# Mutating a nanobody against a RelE/StbE family toxin

The target was a bacterial RelE/StbE family addiction module toxin: MKPNRKQINYSIEFLSSAAKEFRKLSLEVKHSLVDPINSLGINPYSHKSKKLANSDLYRIRVGDYRVVYYTNDKDKIVVITKIGHRKEVYK

The starting design was a nanobody: EVQLVESGGGLVQTGDSLRLSCAASGSDFEDATAAWFRQAPGKQRELVARVNVLDSAEYADFAKVRFTISRDTAKQTVYLQMSSLRPEDTAVYYCAVTIDGRKYWGQGTQVTVSS

Structure prediction before any mutation:
């Protein structure tokens, strides 16, 4: 899906728990996540996004890390629900 | 609960700069998306700028060049630096934060720009 020129970007919001997970990451990991997460504001359904089975959640991969989110297309919001190492993100 | 208090508004002349501040209490501000909105008389409240948890900012078209949003998490404060102010920037400016899908508003601070 491509947004229209100068139309609506999705607001990137975090659950408080996900914001805390982000803050605990190393500087290098945080840096690597910034552009991929902000890109969800432009298109939360790109080829990098995978809908998780039996849920309304999506995920993108950045190295060994996973970012889990849901969308509200009416309000144009992406809500980041979890960030974590691939071994722990689905727990 | 979450409380937001704006300050820094006032009467200035065209071309002046002004910095608005918004102090937050009652929650971890660094976990929130913070934003500035404004409302001129007779108009709908409109987004000026917002900054997300990643410290990435978005601006309304009228604000992109002249305004800068920033955040100091240690002080639990978000700022709006306004430069090259114009009479059409006259409005009440509101701080807002979004935490877990819920938006909280301050009381607003008046900015008046004379010619």
């Amino acid at each position: 899906m491509k947004p229209n020129r100068k139309q609506i970007n999705y607001s990137i919001e975090f659950l408080s728990s996900a914001a805390k997970e982000f803050r605990k990451l190393s500087l290098e990991v945080k840096h690597s996540l910034v552009d991929p997460i902000n890109s969800l504001g432009i298109n939360p359904y790109s080829h990098k996004s995978k809908k998780l089975a039996n849920s309304d959640l999506y995920r993108i991969r950045v190295g060994d890390y996973r970012v889990v989110y849901y969308t509200n297309d009416k309000d144009k919001i992406v809500v980041i629900t979890k960030i974590g190492h691939r071994k722990e993100v689905y727990k | 609960e979450v409380q937001l208090v704006e300050s820094g508004g006032g009467l200035v002349q065209t071309g002046d700069s002004l910095r608005l501040s918004c102090a937050a209490s009652g929650s971890d501000f660094e976990d929130a998306t913070a934003a500035w909105f404004r409302q001129a008389p007779g108009k709908q409240r409109e987004l000026v700028a917002r900054v997300n948890v990643l410290d990435s900012a978005e601006y309304a078209d009228f604000a992109k060049v002249r305004f800068t949003i920033s955040r100091d998490t240690a002080k639990q404060t978000v700022y709006l630096q306004m430069s090259s102010l114009r009479p059409e920037d006259t409005a009440v400016y509101y701080c807002a934060v979004t935490i877990d899908g819920r938006k909280y508003w301050g009381q607003g601070t008046q900015v008046t720009v004379s010619s």

Numbering runs sequentially along each chain rather than by an antibody scheme. In the starting pose, the binder's CDR1 loop set acidic side chains against the target's helical K20 and R23. CDR2 met the target's F14, F22, I37 and N38, while CDR3 lay beside its E13 and S16. All structures and binding outcomes here were computed, not measured.

1. The first mutant combined D31E and L54G. Binder D31 had formed salt bridges with target K20 and R23 and touched A19, while L54 had rested against target F14, F22 and I37. The pair was predicted to impair binding severely. No reliable pose emerged, plausibly because glycine left that hydrophobic patch uncovered, although the longer acid may have contributed.

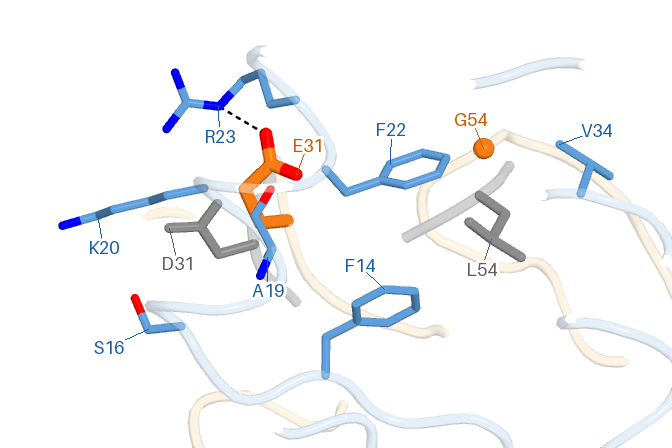
D31E and L54G near target F14, K20, F22 and R23, with old side chains gray, new ones orange and target residues blue. These views use one predicted model apiece and draw its polar contacts as dashes; the text follows the consensus of the predictions, so the two can differ.

2. T33N and L54V were also made in the starting design. Binder T33 had hydrogen-bonded to target E13 and the I12 backbone, and L54 had covered the hydrophobic patch. The predicted effect was strongly negative. N33 kept only the backbone bond, V54 still reached the patch, and binder R50 lost target S11. The missing E13 bond or a shallower fit by valine could have been responsible.

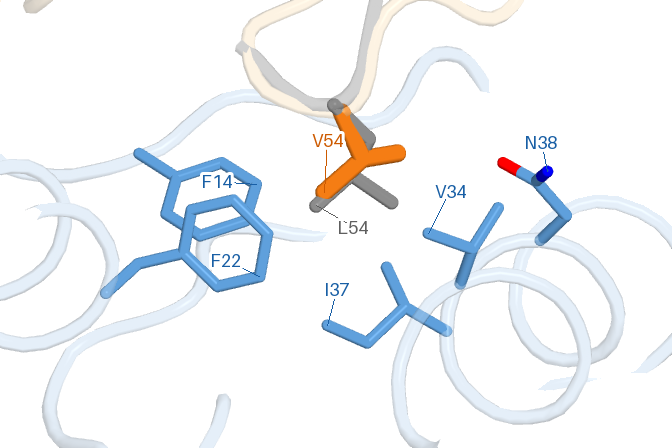
L54V beside target F14, F22 and I37.

3. Next came A32S and S56T. Binder A32 had no lasting target contact, and S56 had hydrogen-bonded to target N38. This mutant was predicted to bind better and became the best design so far, carrying both mutations forward. S32 stayed off the target, while T56 kept the bond and also nestled against N38. Threonine's extra methyl group probably helped, though neither mutation was tested alone.

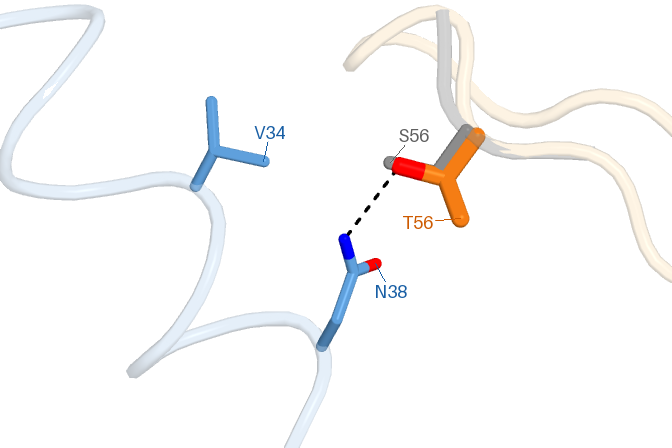
S56T beside target V34 and N38.

4. D28W and T98N replaced a binder acid paired with target K20 and a threonine lying against target E13. Together they were predicted to be deleterious. W28 found no steady partner, N98 only grazed E13, and binder D31 lost its own bridge to K20. A hydrogen bond from binder E58 to target N9 also disappeared. Losing both acidic partners of K20 was a likely cost.

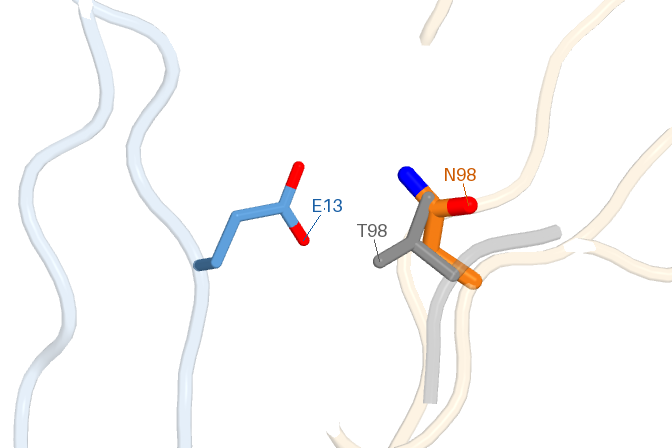
T98N beside target E13.

5. L54G and T56D changed the binder's leucine on the hydrophobic patch and its threonine at target N38. The mutant was predicted to bind far worse and could not be placed with confidence. As in the first mutant, removing the leucine side chain was a likely cause, but the added charge could not be ruled out.

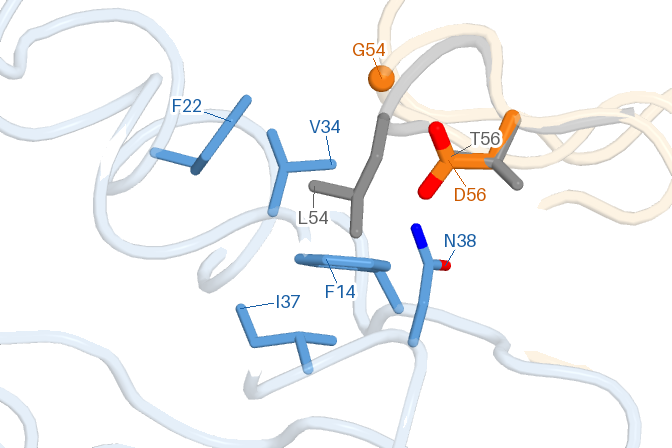
L54G and T56D laid onto the earlier pose, near target F14, F22, I37 and N38.

6. R50W accompanied L54N. Binder R50 had touched target S11 and hydrogen-bonded to the N9 backbone, while L54 had met target F14, F22 and I37. Binding was predicted to be greatly impaired, and the pose was uncertain. A polar amide probably suited those nonpolar side chains poorly, and tryptophan may have been hard to accommodate.

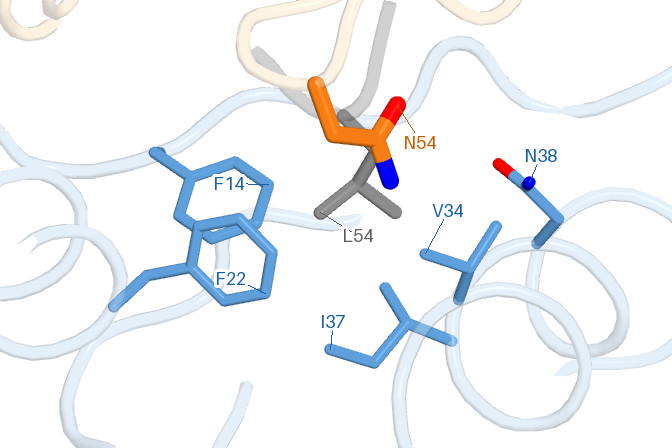
L54N laid onto the earlier pose, near target F14, F22 and I37.

7. In CDR3, T98P and I99L altered a residue touching target E13 and one skimming target S16. The pair was predicted to be neutral and was not kept. P98 still met E13, and L99 made no lasting contact. Binder L54 gained target V34 while D100 lost a hydrogen bond to target S16, changes that may have offset each other.

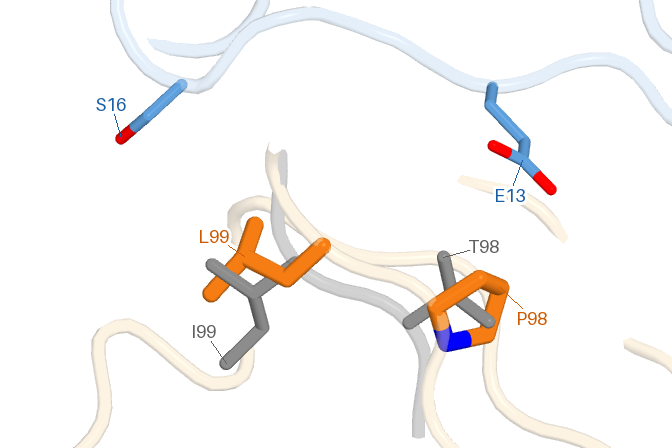
T98P and I99L near target E13 and S16.

8. D31V was combined with I99L. Binder D31 had bridged target K20 and R23 and touched S16 and A19, whereas I99 had only brushed S16. The predicted effect was negative. V31 kept just a glancing contact with R23, L99 still brushed S16, and binder E58 lost its bond to target N9. The missing salt bridges seemed the likeliest explanation.

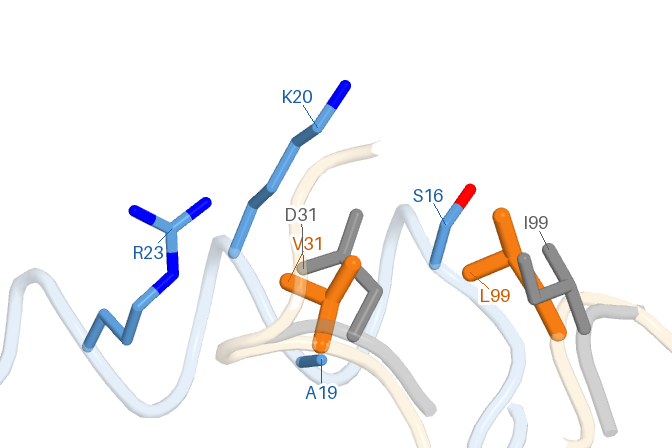
D31V and I99L near target S16, A19, K20 and R23.

9. N52L and L54R replaced a binder asparagine hydrogen-bonded to target N38 and the leucine on the hydrophobic patch. These mutations were predicted to be highly deleterious, and no dependable pose was found. Both plausibly mismatched their surroundings, since leucine's side chain cannot hydrogen-bond and arginine's charge is costly to bury.

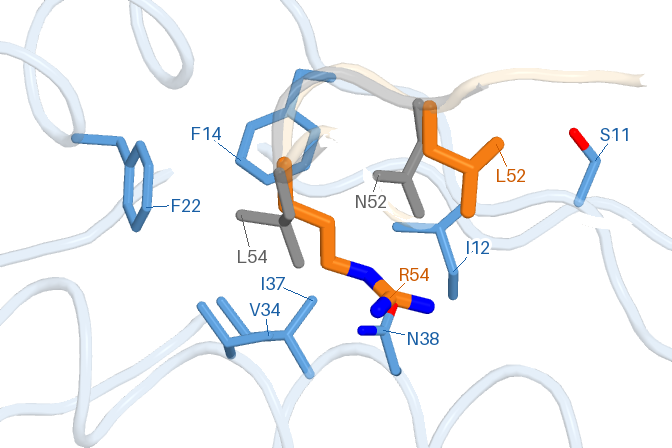
N52L and L54R laid onto the earlier pose, near target F14, F22, I37 and N38.

10. E30W came with V53G. Binder E30 had formed a salt bridge with target R23, and V53 had sat against target F14 and A19. This mutant was predicted to bind much worse. W30 touched R23 without pairing its charge, G53 scarcely reached F14, and binder D31 lost its contact with target S16 and its bridge to K20. Charge pairing and hydrophobic burial probably both suffered.

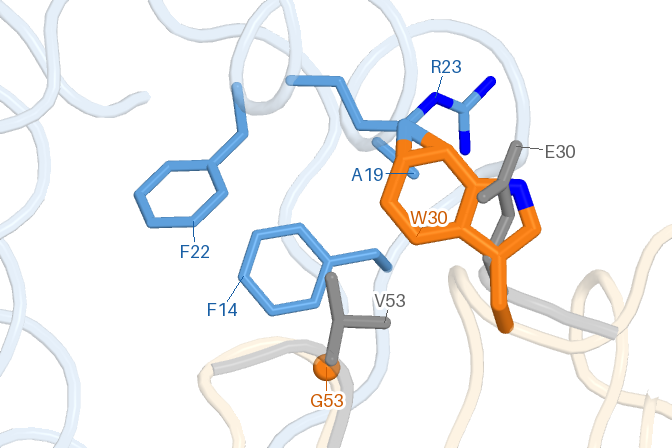
E30W and V53G near target F14, A19, F22 and R23.

11. R50Y and D100S changed the binder's arginine at target N9 and S11 and its aspartate hydrogen-bonded to target S16. The predicted effect was large and negative. Y50 still touched S11, but neither it nor binder E58 bonded to N9. S100 bonded to the backbone of target F14 and S16 and touched L15, while binder L54 and E58 gained target V34 and I8, respectively. The contacts alone did not explain so large a loss.

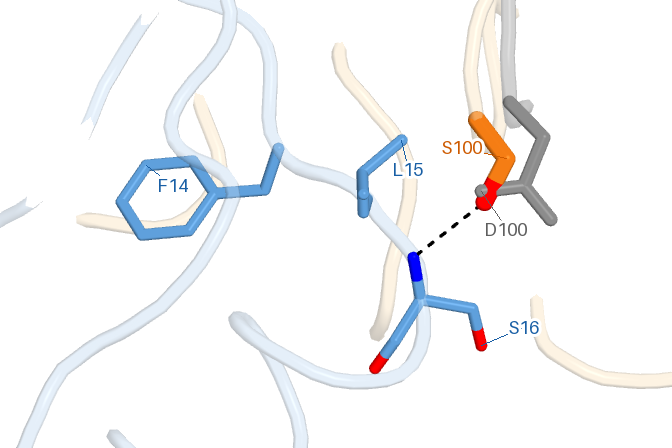
D100S beside target F14, L15 and S16.

12. D100S was then paired with I99S, again replacing the aspartate bonded to target S16, along with the isoleucine that grazed it. Predicted binding was essentially unchanged, and neither mutation was kept. Both serines hydrogen-bonded to S16, and S100 again met target F14 and L15. Serine thus seemed tolerable at position 100, pointing to R50Y as the previous mutant's likelier problem.

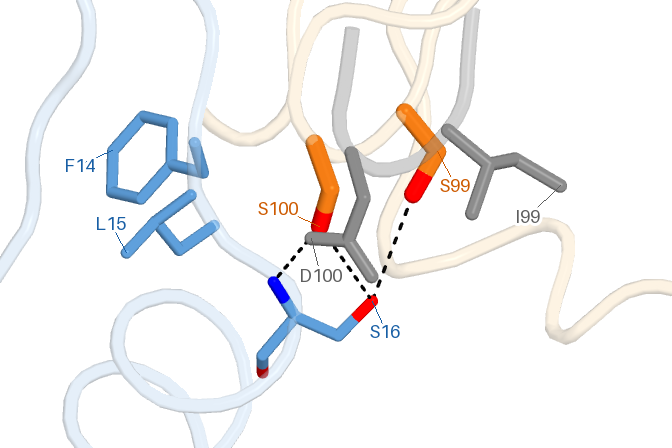
I99S and D100S beside target F14, L15 and S16.

13. I99L and G101L replaced the binder isoleucine skimming target S16 and a glycine with no steady partner. They were predicted to improve binding, and both joined the best design so far. L99 made no lasting contact, but L101 reached target V79 and binder L54 gained target V34. Binder D100 traded one hydrogen bond for close contact with target S16, and E58 lost its bond to target N9. Earlier mutants containing I99L had shown no gain, so new hydrophobic burial by L101 was a plausible, though unisolated, cause.

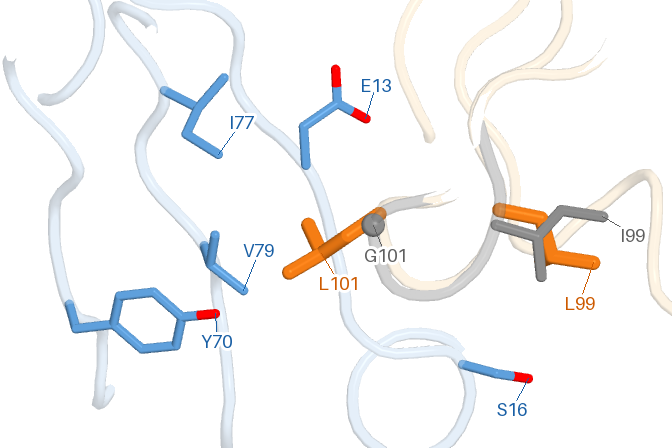
I99L and G101L near target S16, Y70, I77 and V79.

14. T98K and L101I were made in this new background, where binder T98 had touched target E13 and L101 had touched target V79. The mutant was predicted to bind worse. K98 formed a salt bridge with E13, but I101 lost V79 and the pose shifted. Binder T33 and N52 lost their bonds to target E13 and N38, and binder E58 replaced R50 at target S11. The new bridge apparently could not repay the disruption.

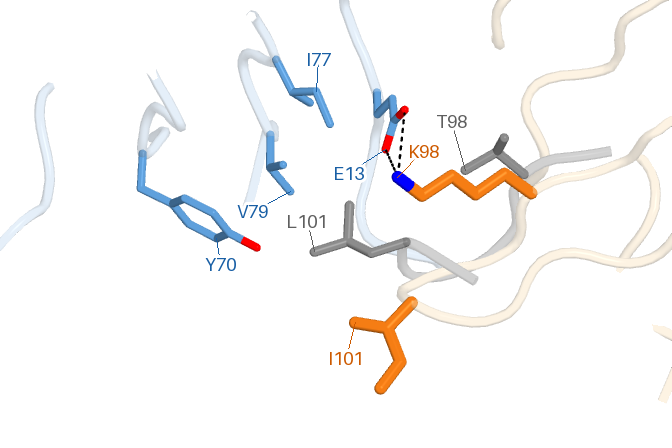
T98K and L101I near target E13, Y70, I77 and V79.

15. N52T and L54N altered the binder asparagine bonded to target N38 and the leucine now touching target F14, F22, V34 and I37. The combination was predicted to impair binding sharply, leaving no trustworthy pose. As in the sixth mutant, a polar residue probably fitted the patch badly, and threonine may have missed N38.

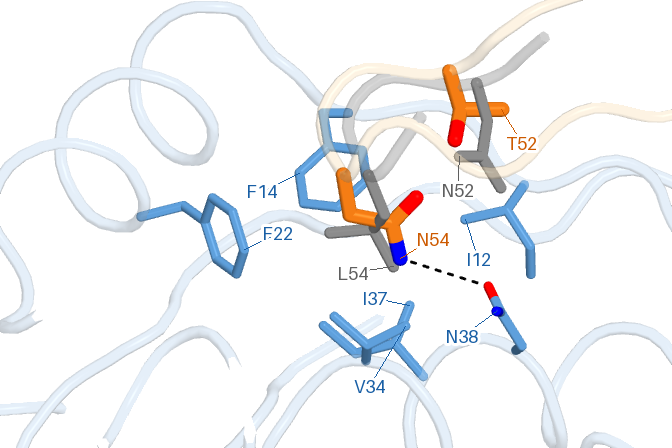
N52T and L54N near target F14, F22, V34, I37 and N38.

16. D31V was paired with the reversion T56S. Binder D31 had engaged target S16, A19, K20 and R23, and T56 had bonded to and leaned on target N38. The predicted effect was negative. V31 touched S16, A19 and K20 without salt bridges, and S56 kept only the hydrogen bond. Binder R50 lost target S11, while D100 regained a bond to target S16. Lost charge pairing and a looser fit at N38 may both have mattered.

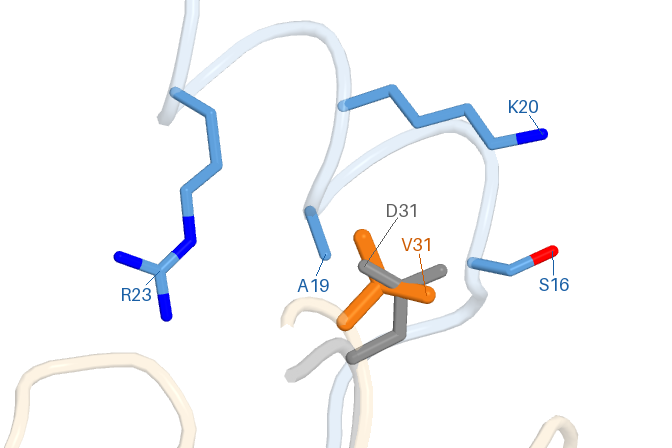
D31V near target S16, A19, K20 and R23.

The best design overall was the thirteenth mutant, which carried A32S, S56T, I99L and G101L. It had a confidently modelled interface and was predicted to bind far better than the start.

Its sequence was: EVQLVESGGGLVQTGDSLRLSCAASGSDFEDSTAAWFRQAPGKQRELVARVNVLDTAEYADFAKVRFTISRDTAKQTVYLQMSSLRPEDTAVYYCAVTLDLRKYWGQGTQVTVSS

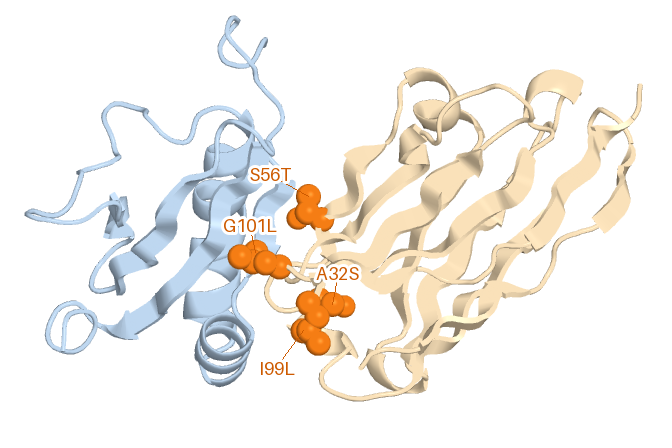
The final complex, with the target pale blue, the binder pale orange and side chains that differ from the start as orange spheres.

Against this target, the predictions favored a hydrophobic center, with binder L54 on target F14, F22, V34 and I37, and binder V53 on target F14 and A19. Around it, they favored acids at binder positions 28, 30 and 31 facing target K20 and R23, and compact hydrogen-bonding residues: T33 at target I12 and E13, and N52 and T56 at target N38. They also favored binder R50 beside target S11 and a leucine at 101 reaching target V79, while positions 98 to 100 tolerated some variation. Although mutations always came in pairs, the predictions argued against removing the CDR1 acids, putting an aromatic ring at 50 or glycine at 53, and above all making position 54 smaller, polar or charged.